This document concerns a lipoyl-binding domain-containing protein from Pseudomonadota; the sequence used may be one domain of a longer protein. Lipoyl domains are best known for carrying a lipoyl group on a lysine in large metabolic enzyme complexes.

Target sequence: MADLVVSSGFWVTRMLPEGTVEKWLVADGADVASDDPLVDLRIENQLVRLKSPDTGRLTIFAQQNSIVEPGTVVARVSHA

The site combines strand residues (Thr59, Ile60, Asn65, Ser66, Ile67 and Arg76) with loop residues (Leu16, Glu18, Asp28, Phe61, Ala62, Gln63, Glu69, Thr72 and Val73). It is a mixed surface: Phe61 and Ile67 offer greasy patches, Glu18, Asp28 and Glu69 carry negative charge, Arg76 carries positive charge, and the stretch from Gln63 to Ser66 is polar.

The binder is a minibinder of 79 residues, and the first reference is this starting design.

Starting binder sequence: MSAEEIKARIAEARRYRREKSQIAYNIKVDYFERVASGEVSEDDSEERARVAREYDENMAAIAAKSPELEELKRLLAEQ

Predicted complex (target, then binder):
Amino acid sequence: MADLVVSSGFWVTRMLPEGTVEKWLVADGADVASDDPLVDLRIENQLVRLKSPDTGRLTIFAQQNSIVEPGTVVARVSHA
Amino acid sequence: MSAEEIKARIAEARRYRREKSQIAYNIKVDYFERVASGEVSEDDSEERARVAREYDENMAAIAAKSPELEELKRLLAEQ
């Protein structure tokens, strides 16, 4: 089991204190492999793409338009 | 509208969106934890649909607030 976590390193400045989930590239509940691109985030007007931390079943907690901050868990990848 | 009033409106809109996002997140996590514990079956389509509706209502509130936030940001930049 591995959590997909928003890293604080995605913020270059502190002028935009929050980010959003722009788009999921795979469906909730899909089987994914390690390093598969999963989601685009909009942070400081730039897209940041997150990749799967593990191989397994994706559970999405933060769908499109959710607000993200450093430490936000947006999804989980679980082994069956 | 003064710059201070615009900033206050921006803060309020952002707070609203964060609150709705947190509620939606909690609904989703709670549902999947109840499924993992066996309290709720994934085959219970009525419960799954109920959770999806509550989640979607909160996400729609975020989307509805977004144009207002963008307009306020534009107005502030003109000050």

Two binder helices face the target. On helix 1, Arg14 lies against the target's Pro17, while Arg17 and Arg18 form salt bridges with Glu18 and cover Ile67. Further along, Ser21 hydrogen-bonds to the backbone of Ile67, Tyr25 and Val29 sit against Phe61, Lys28 pairs with Asp28, and Phe32 rests on Thr59. On helix 2, Tyr55 hydrogen-bonds to the backbone of Phe61 and Gln63, and Met59 covers Asn65 and Ser66. Both the structures and the binding effects described here are computed predictions; nothing has been measured.

The first mutant carries Ser21Trp, in the middle of helix 1. It is predicted to bind more weakly than the reference, which stays unchanged. In the reference, Ser21 touches the target's Ile67 and hydrogen-bonds to its backbone. The model finds no reliable placement for the tryptophan. A likely reason is size: a small side chain gives way to the bulkiest one available.

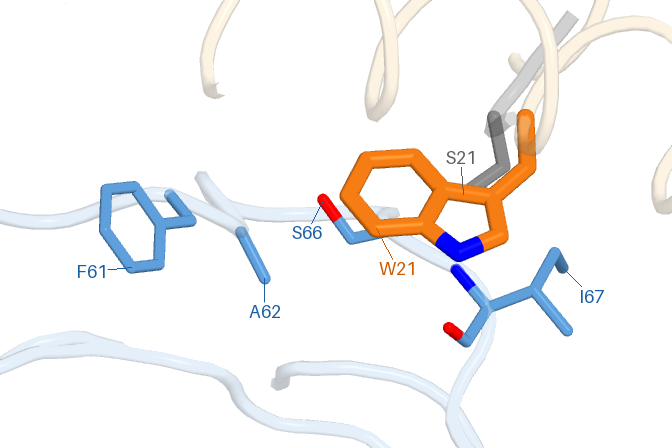
Close-up of Ser21Trp with the target's Phe61, Ala62, Ser66 and Ile67; the old side chain is gray, the new one orange and the target's residues blue. Throughout, dashed lines are the polar contacts of just the one model drawn; the text goes by what most predictions agree on, which may be fewer bonds.

The next mutation is Lys28Arg, also on helix 1. The mutant scores above the reference, a plain predicted gain, and becomes the new reference. Lys28 has a salt bridge with the target's Asp28; Arg28 keeps it and adds a hydrogen bond to the backbone of Ile60. Elsewhere, the binder's Tyr25 gains a hydrogen bond to the backbone of Val73, while Tyr55 loses its bond to the backbone of Phe61 and Met59 loses Ser66. Arginine probably suits this spot because it keeps the positive charge and has more groups able to hydrogen-bond.

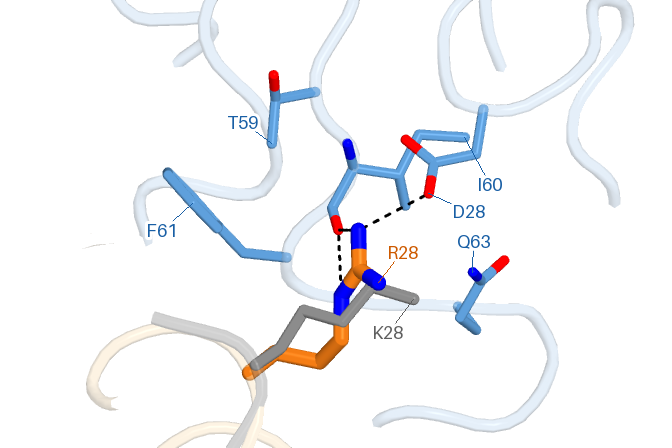
Close-up of Lys28Arg with the target's Asp28, Thr59, Ile60, Phe61 and Gln63.

On helix 2, Met59Asn is tried. The predicted effect is positive, again by a plain margin, and this mutant is carried forward as the reference. Met59 rests on the target's Asn65, whereas Asn59 makes only slight contact with Gln63 and Ser66. The binder's Tyr55 recovers its hydrogen bond to the backbone of Phe61. The direct contacts do not account for the gain, though a polar side chain may simply be more at home beside polar neighbors.

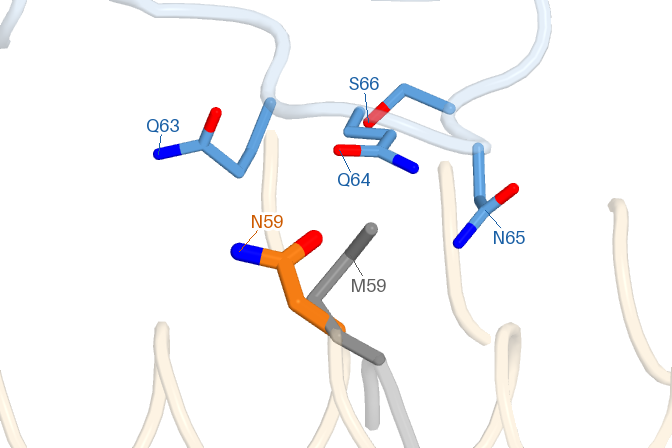
Close-up of Met59Asn with the target's Gln63, Gln64, Asn65 and Ser66.

Ile62Arg lies one helical turn further along helix 2. Here there is a large predicted loss, and the reference stands. Ile62 lies against the target's Asn65; the arginine has no dependable modelled position. The change replaces a compact hydrophobic side chain with a long charged one, which probably fits this place poorly.

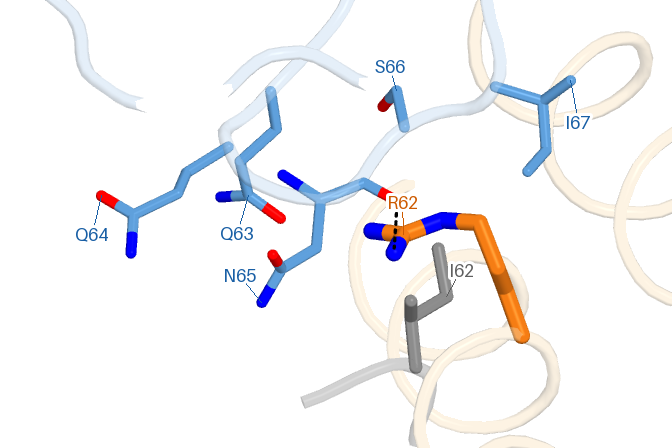
Close-up of Ile62Arg with the target's Gln63, Gln64, Asn65, Ser66 and Ile67.

Arg14Tyr changes the start of the helix 1 contact surface. This mutant scores far below the reference, which is retained. In the current reference, Arg14 forms a salt bridge with the target's Glu18. The tyrosine's placement is uncertain, but it carries no positive charge with which to replace that pairing, and this plausibly underlies the loss.

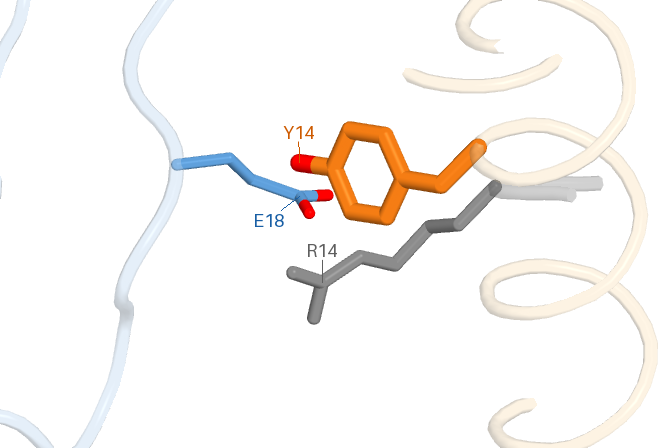
Close-up of Arg14Tyr with the target's Glu18.

Arg28Leu returns to the middle of helix 1. The mutant is predicted to bind far more weakly, so the reference keeps Arg28. That arginine pairs with the target's Asp28, hydrogen-bonds to the backbone of Ile60 and lies against Phe61. Leucine, for which no trustworthy position emerges, can offer only hydrophobic contact, and the missing charge is the likely cost.

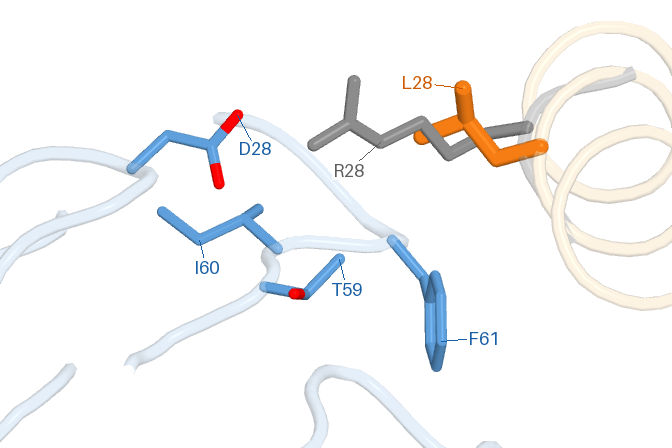
Close-up of Arg28Leu, laid onto the earlier design's pose, with the target's Asp28, Thr59, Ile60 and Phe61.

Asn59Asp is a change of almost no size on helix 2, swapping an amide for a carboxylate. The predicted effect is strongly negative, and Asn59 remains in the reference. The light contact shifts from the target's Gln63 and Ser66 to Gln64 and Asn65. Tyr55 again loses its hydrogen bond to the backbone of Phe61, and Ile62 no longer rests on Asn65. One plausible reason is that the new negative charge finds no positive partner among its target contacts.

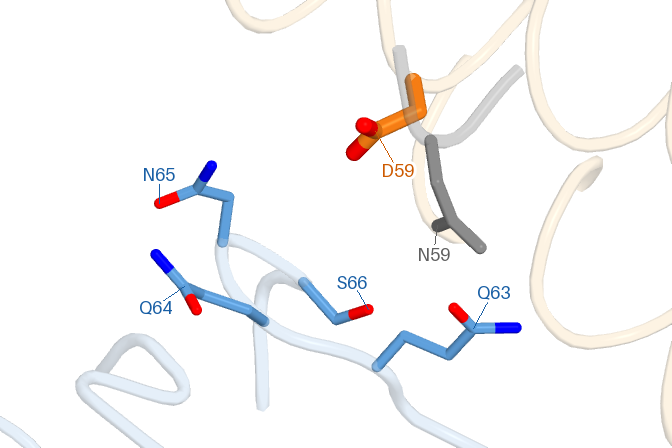
Close-up of Asn59Asp with the target's Gln63, Gln64, Asn65 and Ser66.

Arg28Val tests a shorter, branched side chain facing the target's Asp28. A large predicted loss follows, and the reference does not change. The salt bridge to Asp28, the hydrogen bond to the backbone of Ile60 and the cover over Phe61 all belong to the arginine; valine's own position is unresolved. As with leucine, an uncharged side chain probably leaves Asp28 without its partner.

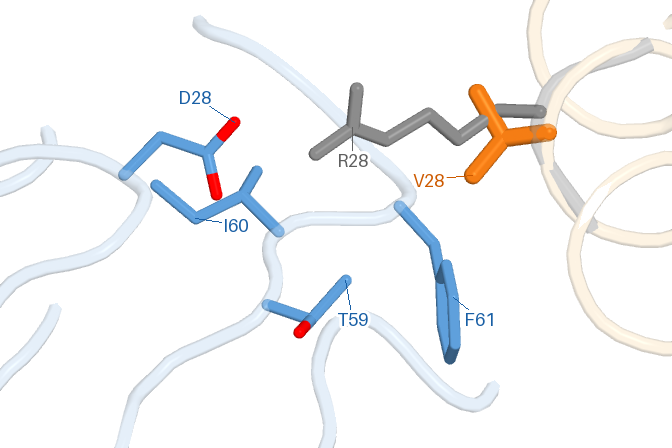
Close-up of Arg28Val, laid onto the earlier design's pose, with the target's Asp28, Thr59, Ile60 and Phe61.

Ala63Ser adds a single hydroxyl on helix 2. The mutant scores far below the reference, which is kept. Ala63 only brushes the target's Asn65, while Ser63 hydrogen-bonds to it. Other contacts shift: Phe32 now reaches Arg76, but Arg14 loses its salt bridge with Glu18 and Tyr25 loses Ala62. The new hydrogen bond evidently does not compensate in the prediction, and the lost contacts on helix 1 may be part of the reason.

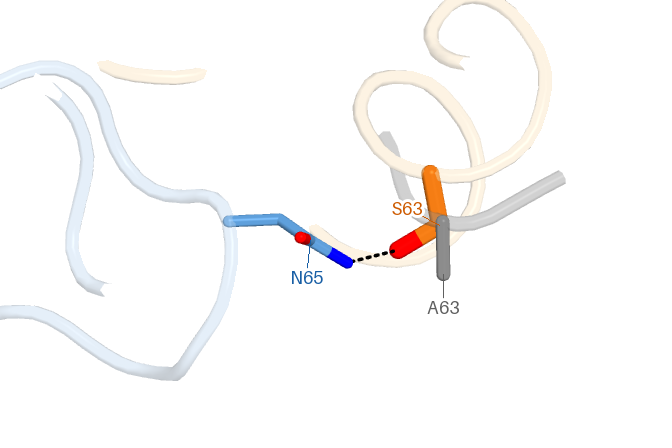
Close-up of Ala63Ser with the target's Asn65.

Leu75Lys sits near the end of helix 2. Its predicted binding is essentially level with the reference, which therefore stays. Neither leucine nor lysine has a lasting contact with the target. Tyr55 loses its hydrogen bond to the backbone of Gln63 in this model, yet the score hardly moves. The simplest reading is that position 75 lies outside the working interface.

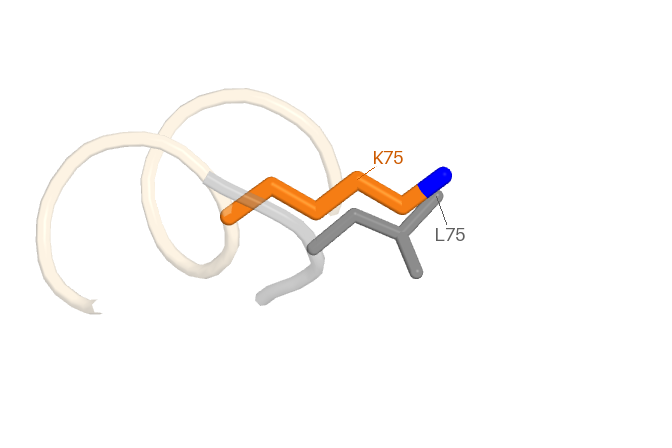
Close-up of Leu75Lys, where no target residue is close enough to be drawn.

Tyr55Glu is made at the near end of the helix 2 contact surface. It is predicted to bind more weakly, by a plain margin, and the reference holds. Tyr55 hydrogen-bonds to the backbone of the target's Phe61 and Gln63 and lies against Gln63; Glu55 merely grazes Gln63. Arg14 gains contact with Leu16 and Arg28 with Gln63, while Ile62 loses Asn65. Losing both the aromatic ring and its hydrogen bonds probably outweighs these gains.

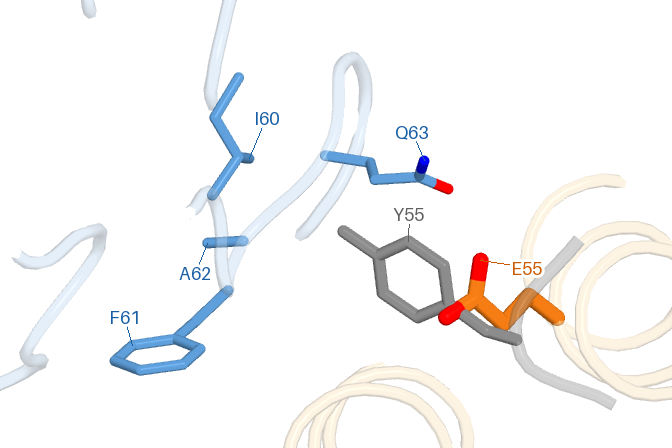
Close-up of Tyr55Glu with the target's Ile60, Phe61, Ala62 and Gln63.

Arg28Phe puts an aromatic ring at position 28. There is a large predicted loss, and Arg28 stays. The arginine's links to the target's Asp28, the backbone of Ile60 and Phe61 are as before, and the model cannot place the phenylalanine with confidence. An aromatic ring might be expected to suit Phe61, but it cannot supply the positive charge that Asp28 appears to call for.

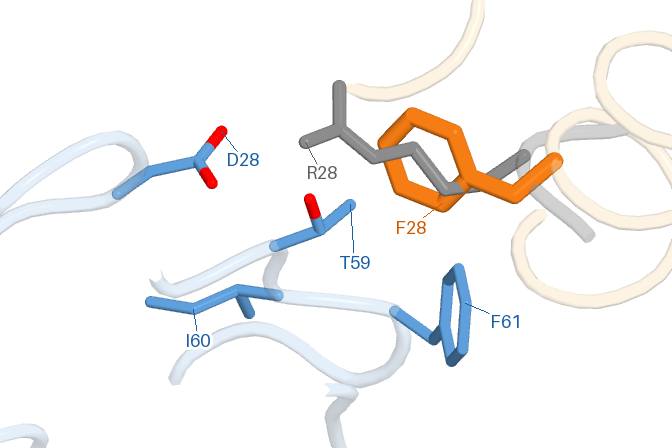
Close-up of Arg28Phe, laid onto the earlier design's pose, with the target's Asp28, Thr59, Ile60 and Phe61.

Tyr25Arg is the next mutation on helix 1. The mutant scores far above the reference and replaces it. Tyr25 touches the target's Phe61, Ala62, Thr72 and Val73 and hydrogen-bonds to the backbone of Val73. Arg25 keeps the first three contacts and hydrogen-bonds instead to the backbone of Ile67. Nearby, Arg17 regains contact with Ile67, while Ile62 loses Asn65. Arginine's long, polar side chain may serve both kinds of contact well, but one hydrogen bond has merely replaced another, so the contacts do not explain a gain this large.

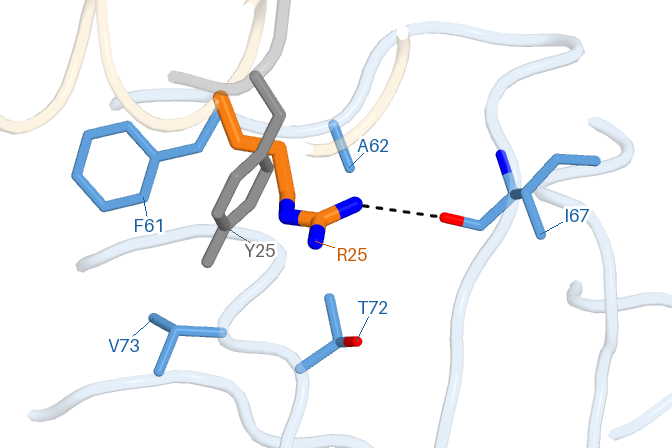
Close-up of Tyr25Arg with the target's Phe61, Ala62, Ile67, Thr72 and Val73.

Arg28Ile is examined in the updated reference. The predicted effect is strongly negative, and the mutation is not kept. This time the model does place the new side chain: Ile28 still rests on the target's Phe61, but the salt bridge with Asp28 and the hydrogen bond to the backbone of Ile60 are gone. Hydrophobic contact alone therefore seems insufficient here.

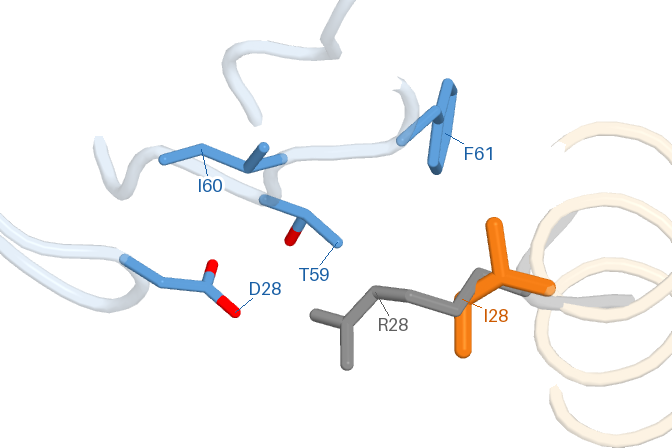
Close-up of Arg28Ile with the target's Asp28, Thr59, Ile60 and Phe61.

Glu33Lys reverses a charge further along helix 1. The mutant is predicted to bind much more weakly than the reference, which is unchanged. Glu33 lightly touches the target's Arg76; the lysine has no well-defined position. Placing a positive charge near Arg76 probably exchanges a mild attraction for repulsion.

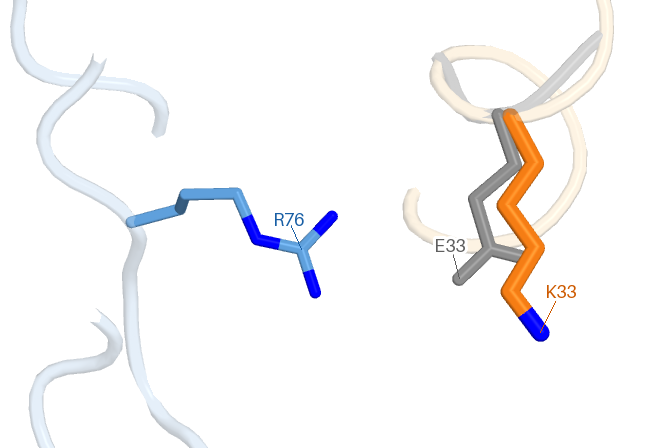
Close-up of Glu33Lys, laid onto the earlier design's pose, with the target's Arg76.

Val29Ser exchanges a hydrophobic side chain for a small polar one on helix 1. A large predicted loss results, and Val29 remains. Valine lies against the target's Phe61, whereas serine keeps no stable contact with the target, and Arg25 also loses Ala62. Serine is probably too small and too polar to cover the aromatic ring.

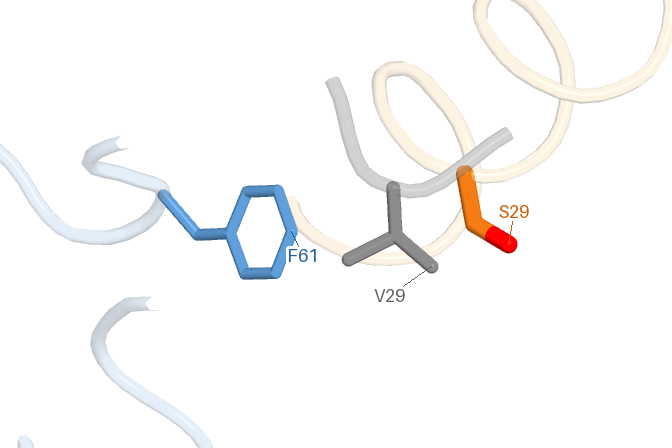
Close-up of Val29Ser with the target's Phe61.

Arg18Gln removes a positive charge from helix 1. It scores about level with the reference, and the reference is not replaced. Arg18 has a salt bridge with the target's Glu18 and covers Ile67; Gln18 hydrogen-bonds to Glu18 and still covers Ile67. That hydrogen bond may be enough to stand in for the salt bridge.

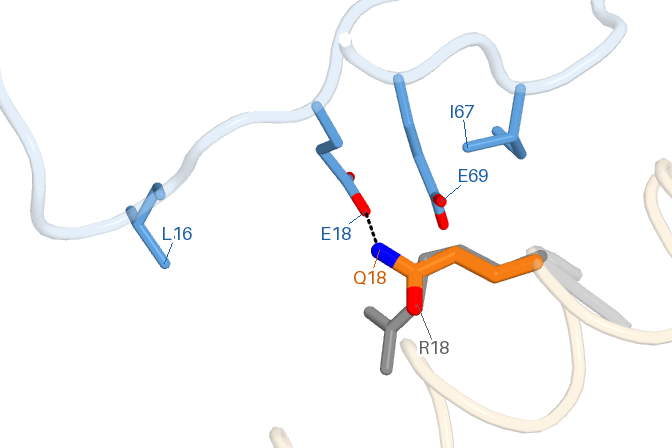
Close-up of Arg18Gln with the target's Leu16, Glu18, Ile67 and Glu69.

Ser21Leu revisits the position where tryptophan was tried. The mutant scores far below the reference, and Ser21 is retained. Serine touches the target's Ser66 and Ile67 and hydrogen-bonds to the backbone of Ile67. Leucine's placement is not reliable, but it cannot make that side-chain hydrogen bond, which may explain the loss.

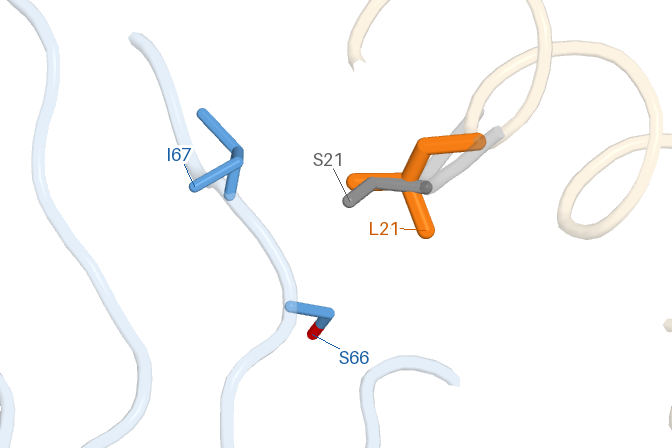
Close-up of Ser21Leu, laid onto the earlier design's pose, with the target's Ser66 and Ile67.

Phe32Leu trades an aromatic side chain for a smaller hydrophobic one near the end of helix 1. It is predicted to bind more weakly, a plain loss, and the reference stays. Phe32 rests on the target's Thr59; Leu32 touches Thr59, Phe61 and Arg76, while Arg18 loses its packing contact with Glu18. The longer list of contacts does not explain the drop, though the missing aromatic surface may matter.

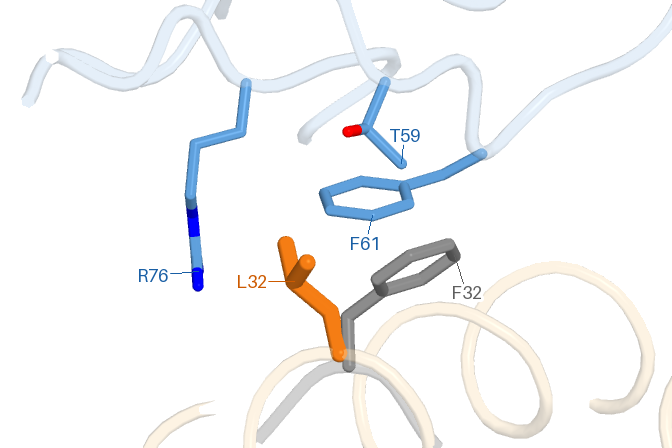
Close-up of Phe32Leu with the target's Thr59, Phe61 and Arg76.

The overall best design is thus the Tyr25Arg mutant, which combines Lys28Arg, Met59Asn and Tyr25Arg. It is predicted to bind far more tightly than the starting design, and its modelled interface is confident.

Final binder sequence: MSAEEIKARIAEARRYRREKSQIARNIRVDYFERVASGEVSEDDSEERARVAREYDENNAAIAAKSPELEELKRLLAEQ

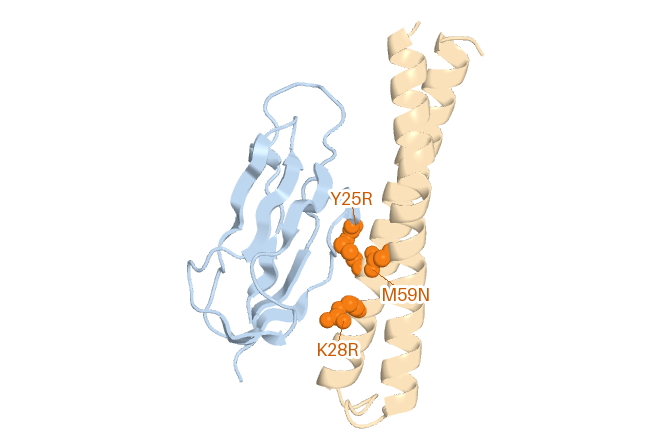
The whole final complex, with the target in pale blue, the binder in pale orange and the side chains that differ from the start as orange spheres.

What the predictions favor for this target is a helix that matches its charges while covering its greasy patches. Binder position 28 is the clearest case. Arginine, facing the target's Asp28 and the backbone of Ile60, is preferred to lysine, and leucine, valine, phenylalanine and isoleucine all cost a great deal. Arginine is also strongly favored over tyrosine at position 25, although the contacts only partly show why. Position 14 favors arginine over tyrosine opposite Glu18, while position 18 accepts either arginine or glutamine, so a full charge does not seem essential there.

Between these polar contacts, side-chain size and character matter. Position 21 favors serine, which bonds to the backbone of Ile67, over tryptophan or leucine. Position 29 favors valine over serine against Phe61, and position 32 favors phenylalanine over leucine. At position 33, the predictions favor keeping glutamate and avoiding lysine near the target's Arg76.

Helix 2 faces the more polar part of the site. Tyrosine is favored over glutamate at position 55, and isoleucine over arginine at position 62. Position 59 favors neutral asparagine over both methionine and the negatively charged aspartate. Alanine is favored over serine at position 63, even though serine gains a hydrogen bond, a reminder that one added contact does not guarantee a better predicted interface. Position 75 appears free to vary between leucine and lysine. Most positions were tested with only one or two replacements, so these preferences hold for the side chains compared, and whether any of these designs binds in reality remains unknown.